# Designing a minibinder for spore germination protein XC

The target is spore germination protein XC from Anoxybacillus.

Target sequence: MLIYSKKEKPMLKMDGVCFLHRYNKQACIPRRQLDGLRWVTKGTERTPIYIQPNGKMIGTLVVRGPKASVSYEIKDGRPVFTVDVQATGSIIELLKNMPEKQIIEYATKTVKKEIEDLFQLGVKEGIDTLQLSNALYRQNVNDWPKYTTNGLVPLTKDTLGKINVKLSIDTYRKSKK

Starting binder: MTKEEIRERLEEKLRENGIRVTEEQLERLVESIAKAGVPPGIDILNPDPDPPVYLIAFFRRER

Modelled complex:
Amino acid sequence: MLIYSKKEKPMLKMDGVCFLHRYNKQACIPRRQLDGLRWVTKGTERTPIYIQPNGKMIGTLVVRGPKASVSYEIKDGRPVFTVDVQATGSIIELLKNMPEKQIIEYATKTVKKEIEDLFQLGVKEGIDTLQLSNALYRQNVNDWPKYTTNGLVPLTKDTLGKINVKLSIDTYRKSKK
Amino acid sequence: MTKEEIRERLEEKLRENGIRVTEEQLERLVESIAKAGVPPGIDILNPDPDPPVYLIAFFRRER
Repeated sequence: MLIYSKKEKPMLKMDGVCFLHRYNKQACIPRRQLDGLRWVTKGTERTPIYIQPNGKMIGTLVVRGPKASVSYEIKDGRPVFTVDVQATGSIIELLKNMPEKQIIEYATKTVKKEIEDLFQLGVKEGIDTLQLSNALYRQNVNDWPKYTTNGLVPLTKDTLGKINVKLSIDTYRKSKK
Repeated sequence: MTKEEIRERLEEKLRENGIRVTEEQLERLVESIAKAGVPPGIDILNPDPDPPVYLIAFFRRER
């Protein structure tokens, strides 16, 4: 869950986000469909991944300061984006033994799925939920006008190519008892 | 919150961040936020000035 906790006290919980495009397209998406934003929006400080491989929670991985970078290449006259996420987490209360490798695999799959789901929602609604247009705008002033329409990159299933997740676990915290 | 209160807070936040919107955009934003509930806060999440896509977050106080 993306938590906007850099503000003062008290703690505020995000209820949703409206995506406003430069040229009059917009949509507001409720929090329950925005899990993927925590991985691609700057300012996420701490966020939990609940480890529930069979629907029953056996522990929590608290991820600290995830960082995303976006790159692209031009294929067949269209941009195809890669999202890279780097993060470090700590295991809190592991109720059932699970090897670190399996926890990393579970968490990686969770991150990828949340980002993919957010992107697919954007394709359905015509909204640039991963802010890929902003990334192109920031990275290449010459490419942005060539490969956007009304400031937006094409929003099709092929626009997002790869999601790479590099996640490590701080082992000093997971075996206290 | 009424739609009028939401509109006033949103206009203030947009002005503070230098974001210009049409009357149609503003009305649609207000309607969408009102459907989501009565938020105690609105904030702009973008790090860049004048991006192609703005993210306008609305927040509810816990407890």

Every structure here is computed, as is every verdict on whether binding rises, falls or holds; nothing was measured.

## 1. S32A+E62H

Does S32A+E62H help or harm predicted binding, compared with the starting binder, our first baseline? Neither, really, so the baseline stays. Binder Ala32, in the second helix, touches target Cys28 as serine did. In the binder's tail, His62 keeps glutamate's contact with target Lys13 and adds packing and a backbone hydrogen bond with Met11. These additions bring no net gain.

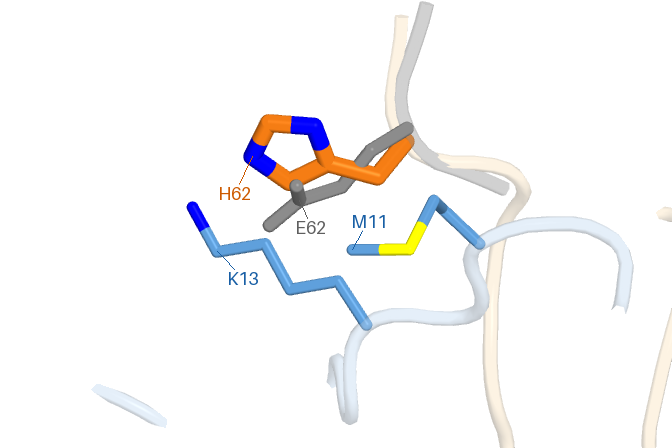
E62H beside target Met11 and Lys13, with the old side chain gray, the new one orange and target residues blue. The close-ups each come from a single predicted structure, whose polar contacts are dashed; the description keeps to bonds found in a majority of the models.

## 2. P40D+L55I

How should P40D+L55I rank in predicted binding? Far above the baseline, which it replaces. Binder Asp40, in the first strand, grazes target Leu12, where proline made no steady contact. Ile55 lies in the binder's second strand, which pairs with the target's backbone. It keeps leucine's contacts with target Val17, Phe19 and Gln131 but loses Leu37. The contacts do not explain so large a gain, though isoleucine's branched shape generally suits strands.

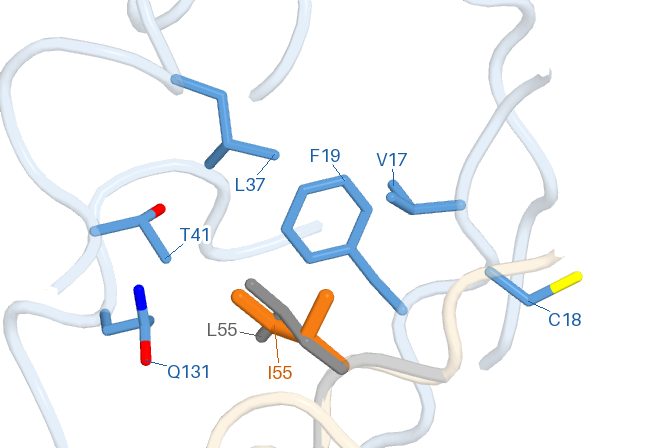
L55I among target Val17, Phe19, Leu37 and Gln131.

## 3. L29Q+D48Y

Is predicted binding better after L29Q+D48Y? No, it is worse, and the baseline stands. On the binder's second helix, Gln29 still touches target Gln26 but trades Cys18 for Leu20. In the binder's loop, Tyr48 lies against target Arg138 and hydrogen-bonds to Lys42, whereas aspartate only brushed Arg138. Placing a polar group against a greasy patch, or removing an acid near arginine, may outweigh the new bond.

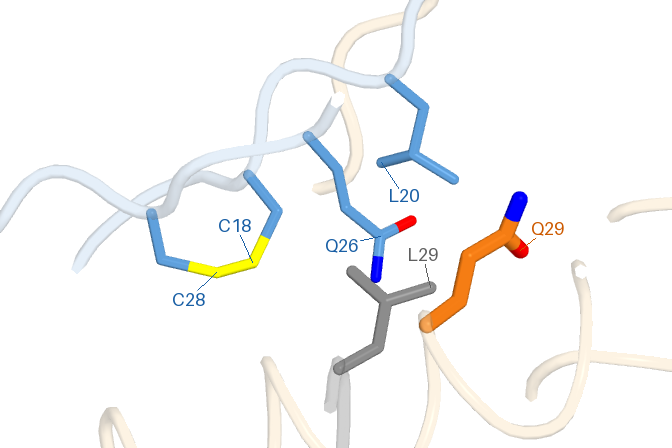
L29Q near target Cys18, Leu20 and Gln26.

## 4. R28S+F59Y

Imagine the baseline with only R28S+F59Y changed: how would its affinity compare? It is predicted to be roughly the same, so neither swap is kept. The binder's helical Ser28 hydrogen-bonds to target Gln26, which arginine leaned against. On the pairing strand, Tyr59 covers target Leu12, Lys13 and Met14 as phenylalanine did, suggesting that the ring matters more than the hydroxyl.

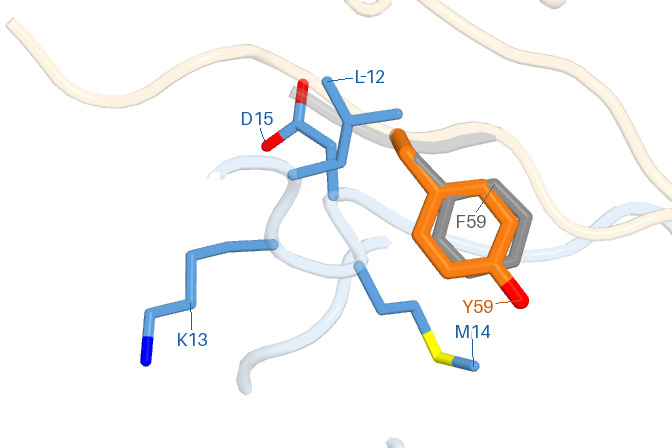
F59Y against target Leu12, Lys13 and Met14.

## 5. P51A+F58Y

Does P51A+F58Y tend to improve or spoil binding? It is predicted to improve it, giving a new baseline. The binder's loop residue Ala51, like proline, only skims target Arg22 and Asn134. On the pairing strand, Tyr58 preserves the backbone bonds to target Asp15 and Gly16 and the packing through Val17, and also reaches Cys18. Binder Ala57 now meets target Met14, and Ile55 meets Leu37. The strand may sit more snugly, though either swap could be responsible.

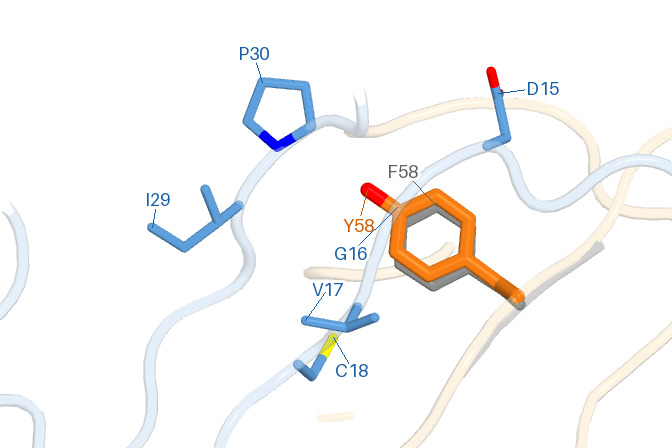
F58Y over target Asp15, Gly16, Val17 and Cys18.

## 6. I56M+R60Y

Does predicted binding rise after I56M+R60Y? No, it falls, and both swaps are dropped. These pairing-strand positions keep their backbone bonds, but binder Met56 loses isoleucine's contact with target Leu20. Tyr60 spreads over target Lys13, Met14 and Asp15, where arginine's side chain touched only Asp15. The cost may be the lost packing or the removal of a positive charge beside that acid.

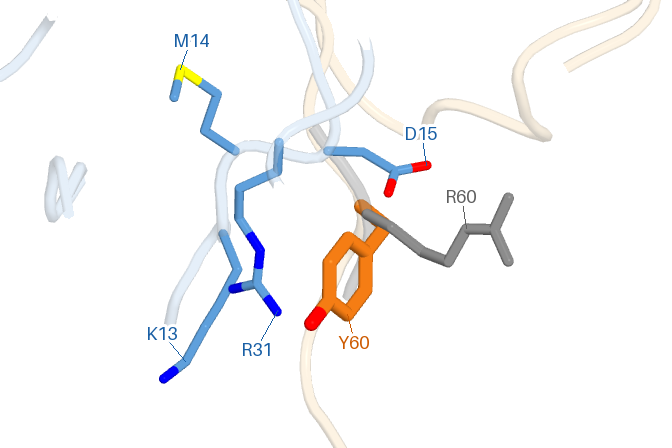
R60Y beside target Lys13, Met14 and Asp15.

## 7. Y58P+F59L

Does Y58P+F59L help or harm? It harms predicted binding severely, and the baseline holds. Binder Pro58 loses the backbone bonds to target Asp15 and Gly16 and hardly reaches the surface tyrosine covered. Leu59 keeps target Leu12 and Met14 but lets go of Lys13. Proline has no amide hydrogen to donate and fits strands poorly, so disrupted pairing is the likeliest cause.

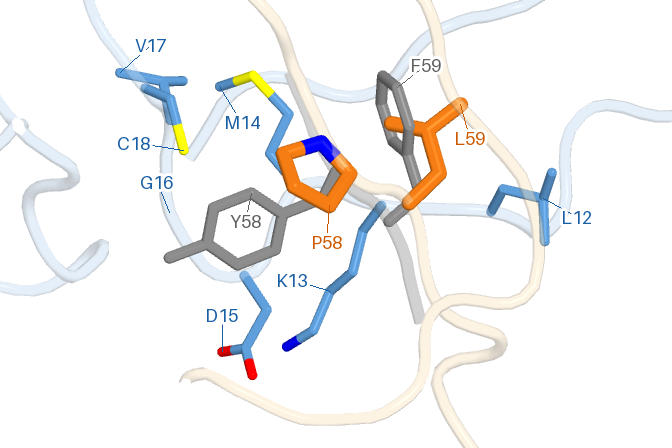
Y58P+F59L along the target stretch from Leu12 to Cys18.

## 8. D40E+R61F

Where should D40E+R61F rank? Level with the baseline in predicted binding, so we keep neither swap. Binder Glu40 gives up aspartate's faint touch on target Leu12. In the tail, Phe61 rests on target Pro10 and Leu12 just as arginine did. Arginine's hydrocarbon stem may already supply what this patch can use.

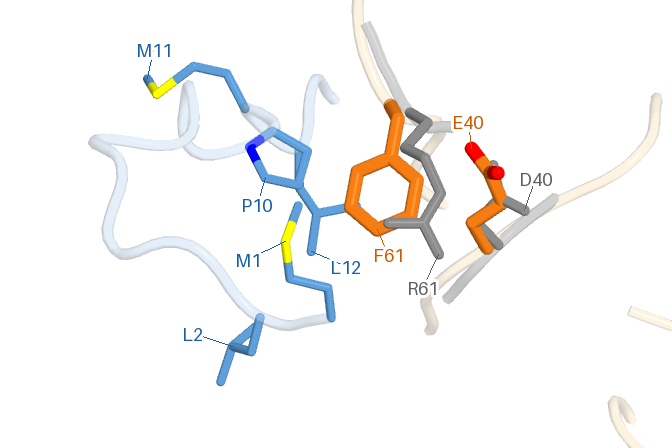
R61F and D40E near target Pro10 and Leu12.

## 9. Y58S+F59S

Is binding better after Y58S+F59S? No, the prediction is worse, and the baseline remains. Binder Ser58 retains the backbone bonds but loses tyrosine's packing from target Asp15 to Cys18. Ser59 scarcely reaches target Leu12, Lys13 and Met14, and binder Ile55 and Ile56 shed hydrophobic contacts too. Backbone pairing apparently needs support from side chains that bury surface.

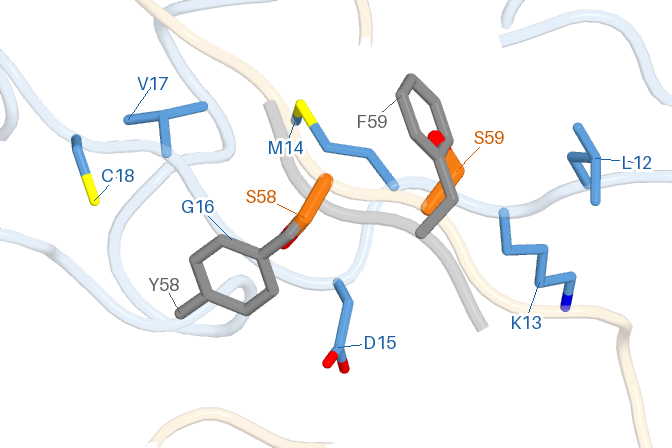
Y58S+F59S facing target Leu12 through Cys18.

## 10. V53L+Y58S

Suppose only V53L+Y58S separates a design from the baseline: what happens to affinity? It is predicted to be far lower, so the design is set aside. At the start of the pairing strand, binder Leu53 keeps valine's contacts with target His21, Asp128 and Asn134 and adds Phe19. Ser58 again loses the ring's packing, despite an extra hydrogen bond to target Gly16. The drop exceeds that of design 9, hinting that leucine also fits poorly, though its contacts do not show why.

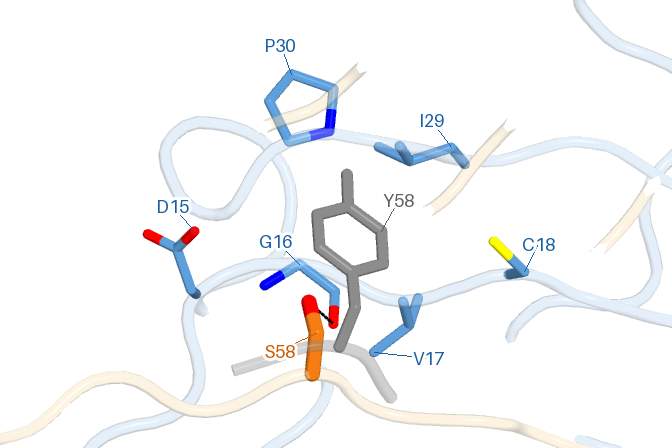
Y58S beside target Asp15, Gly16, Val17 and Cys18.

## 11. F59I+E62D

Would F59I+E62D improve or spoil predicted binding? It seems to do neither, leaving the baseline in place. Binder Ile59 holds target Leu12 but releases Lys13 and Met14. Asp62 adds a salt bridge to glutamate's contact with target Lys13, plus packing and a backbone bond with Met11. Either the tail compensates, or a hydrophobic contact with Leu12 is most of what position 59 needs.

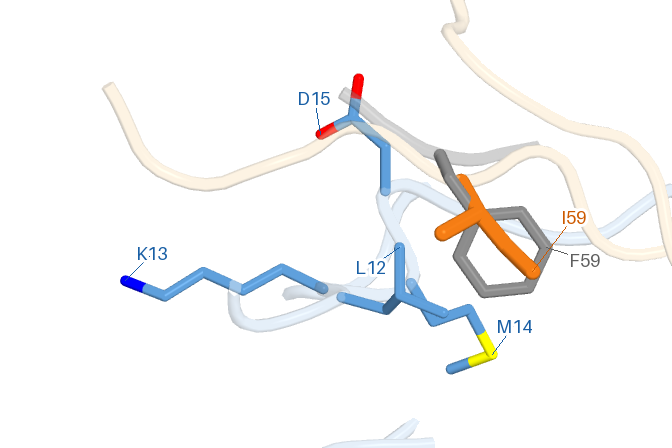
F59I near target Leu12, Lys13 and Met14.

## 12. Y54L+Y58E

Does Y54L+Y58E raise predicted binding? No, it lowers it, and neither swap carries forward. On the pairing strand, binder Leu54 keeps tyrosine's backbone bond and packing with target Leu20. Glu58 stays paired, but its packing shrinks to target Gly16, and it brings a negative charge near Asp15. Lost coverage and repulsion are both plausible costs.

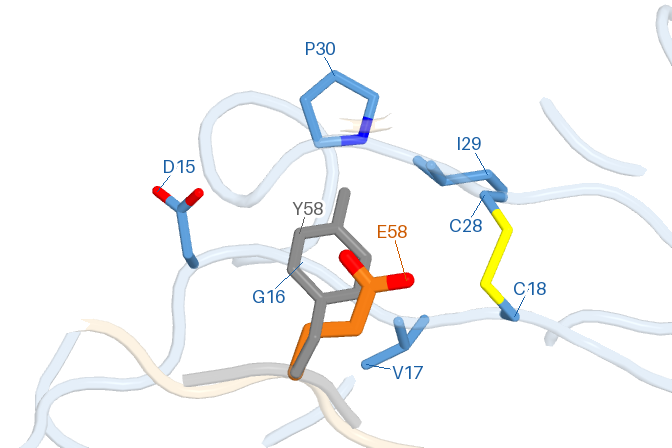
Y58E near target Asp15, Gly16, Val17 and Cys18.

## 13. Y54F+E62P

Is Y54F+E62P a help or a harm? A help to predicted binding, and it becomes the baseline. Binder Phe54 keeps its hold on target Leu20 and now also lies against Arg22. Pro62 touches target Lys13 as glutamate did, and because it sits beyond the strand, it breaks no pairing. The binder's loop residue Asn46 gains hydrogen bonds to the backbone of target Val40 and Lys42, but those also appeared in designs 9 and 11 without a gain. The ring's extra packing or a stiffer tail may be the reason.

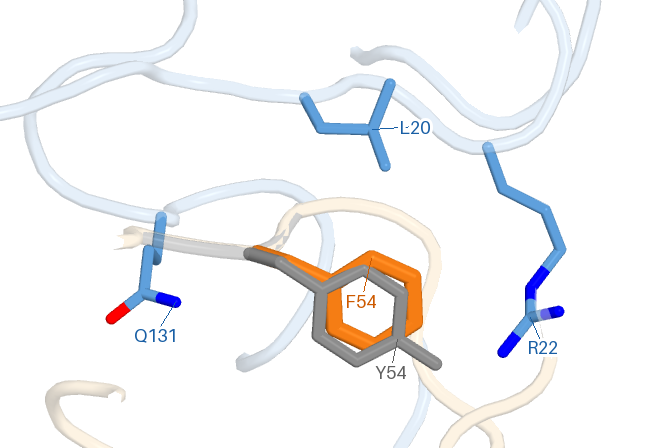
Y54F beside target Leu20 and Arg22.

## 14. P49L+I56V

How does P49L+I56V rank in predicted binding? Below the baseline, which we retain. In the binder's loop, Leu49 makes a backbone hydrogen bond to target Arg138 in place of proline's bond to Arg22. Val56 pairs with target Cys18 as isoleucine did, while the binder's helical Gln25 loses its contacts with target Leu20 and Arg22. A looser loop or a smaller strand side chain could unsettle this region.

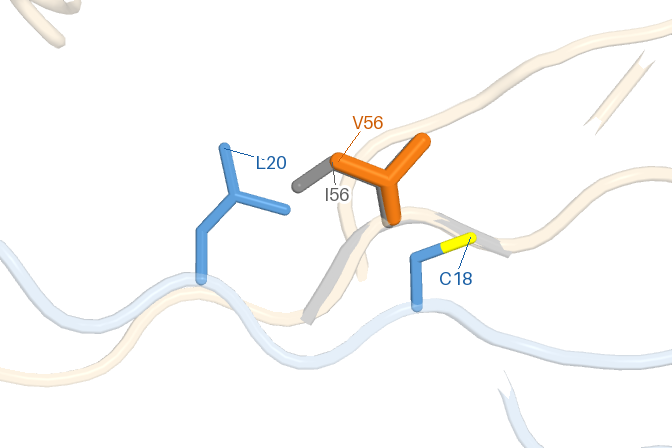
I56V near target Cys18 and Leu20.

## 15. A57Q+R61F

Is predicted binding better with A57Q+R61F? No, it is far worse, and both swaps are discarded. Binder Gln57 still touches target Met14 and Phe61 still touches Leu12, so these contacts explain little. R61F was part of a neutral pair in design 8, on an earlier baseline, which casts suspicion on Gln57. A long polar side chain may be hard to accommodate where alanine sat in the pairing strand.

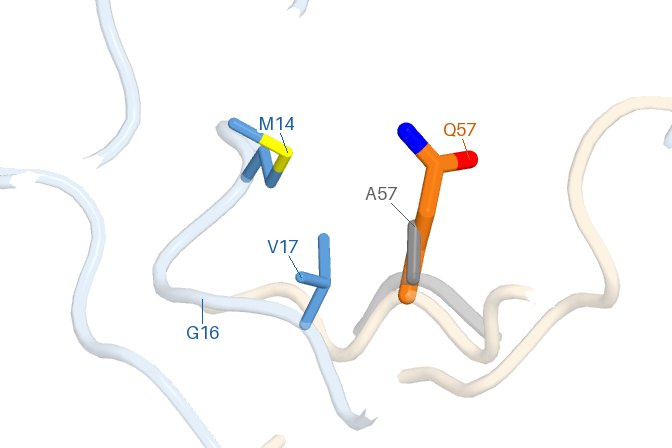
A57Q beside target Met14, Gly16 and Val17.

## 16. A36V+F59D

Picture the baseline carrying A36V+F59D: how does affinity compare? It is predicted to be much lower, so the baseline is unchanged. On the binder's second helix, Val36 loses alanine's slight touch on target Asp15. Asp59 keeps only target Lys13, abandoning Tyr4, Leu12 and Met14, and binder Arg60 loses its backbone bond to Lys13. A charge on this hydrophobic patch probably frays the end of the strand.

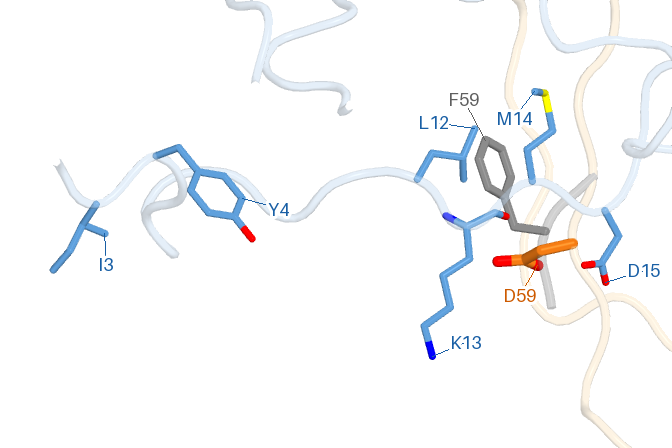
F59D near target Tyr4, Leu12, Lys13 and Met14.

## What does this target want from a binder?

The best design overall is design 13, which carries P40D+P51A+Y54F+L55I+F58Y+E62P and is predicted to bind far better than the starting binder.

Final binder: MTKEEIRERLEEKLRENGIRVTEEQLERLVESIAKAGVPDGIDILNPDPDAPVFIIAYFRRPR

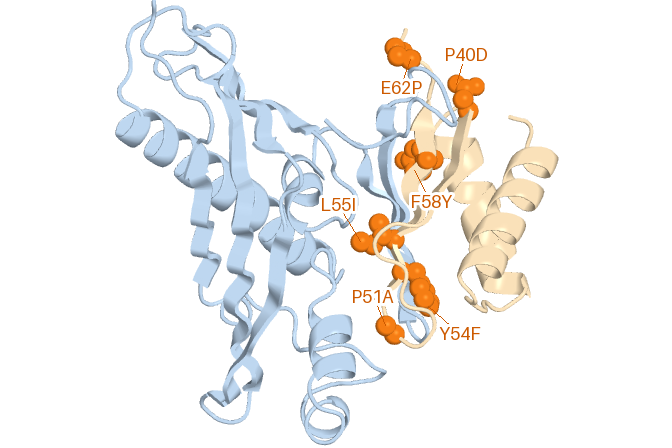
The final complex, with the target pale blue, the binder pale orange and side chains that differ from the start shown as orange spheres.

The predictions favor a binder whose residues 52 to 60 pair, backbone to backbone, along the target from Arg22 to Lys13. Since swaps came in pairs, preferences at single positions are inferences.

Along that stretch, the favored binder has Pro52 against target Tyr137 and Trp144, compact Val53 by His21, and Phe54 on Leu20 and Arg22. Hydrophobic Ile55 sits on target Val17 and Phe19, followed by Ile56 and a small Ala57 at Met14. Binder position 58 favors an aromatic ring over target Asp15 to Val17, while position 59 favors a hydrophobic side chain on Leu12, with phenylalanine, tyrosine and isoleucine all apparently acceptable. Around this core, binder Arg60 forms a salt bridge with target Asp15, and the loop acids Asp48 and Asp50 meet target Arg138. Tail positions 61 and 62 seem tolerant.

The predictions argue against proline inside the pairing strand, serine or acids at 58 and 59, and probably larger side chains at 53 and 57. Extra contacts at the edges do not reliably help, so the favored approach is to preserve the paired strand and the close packing along it.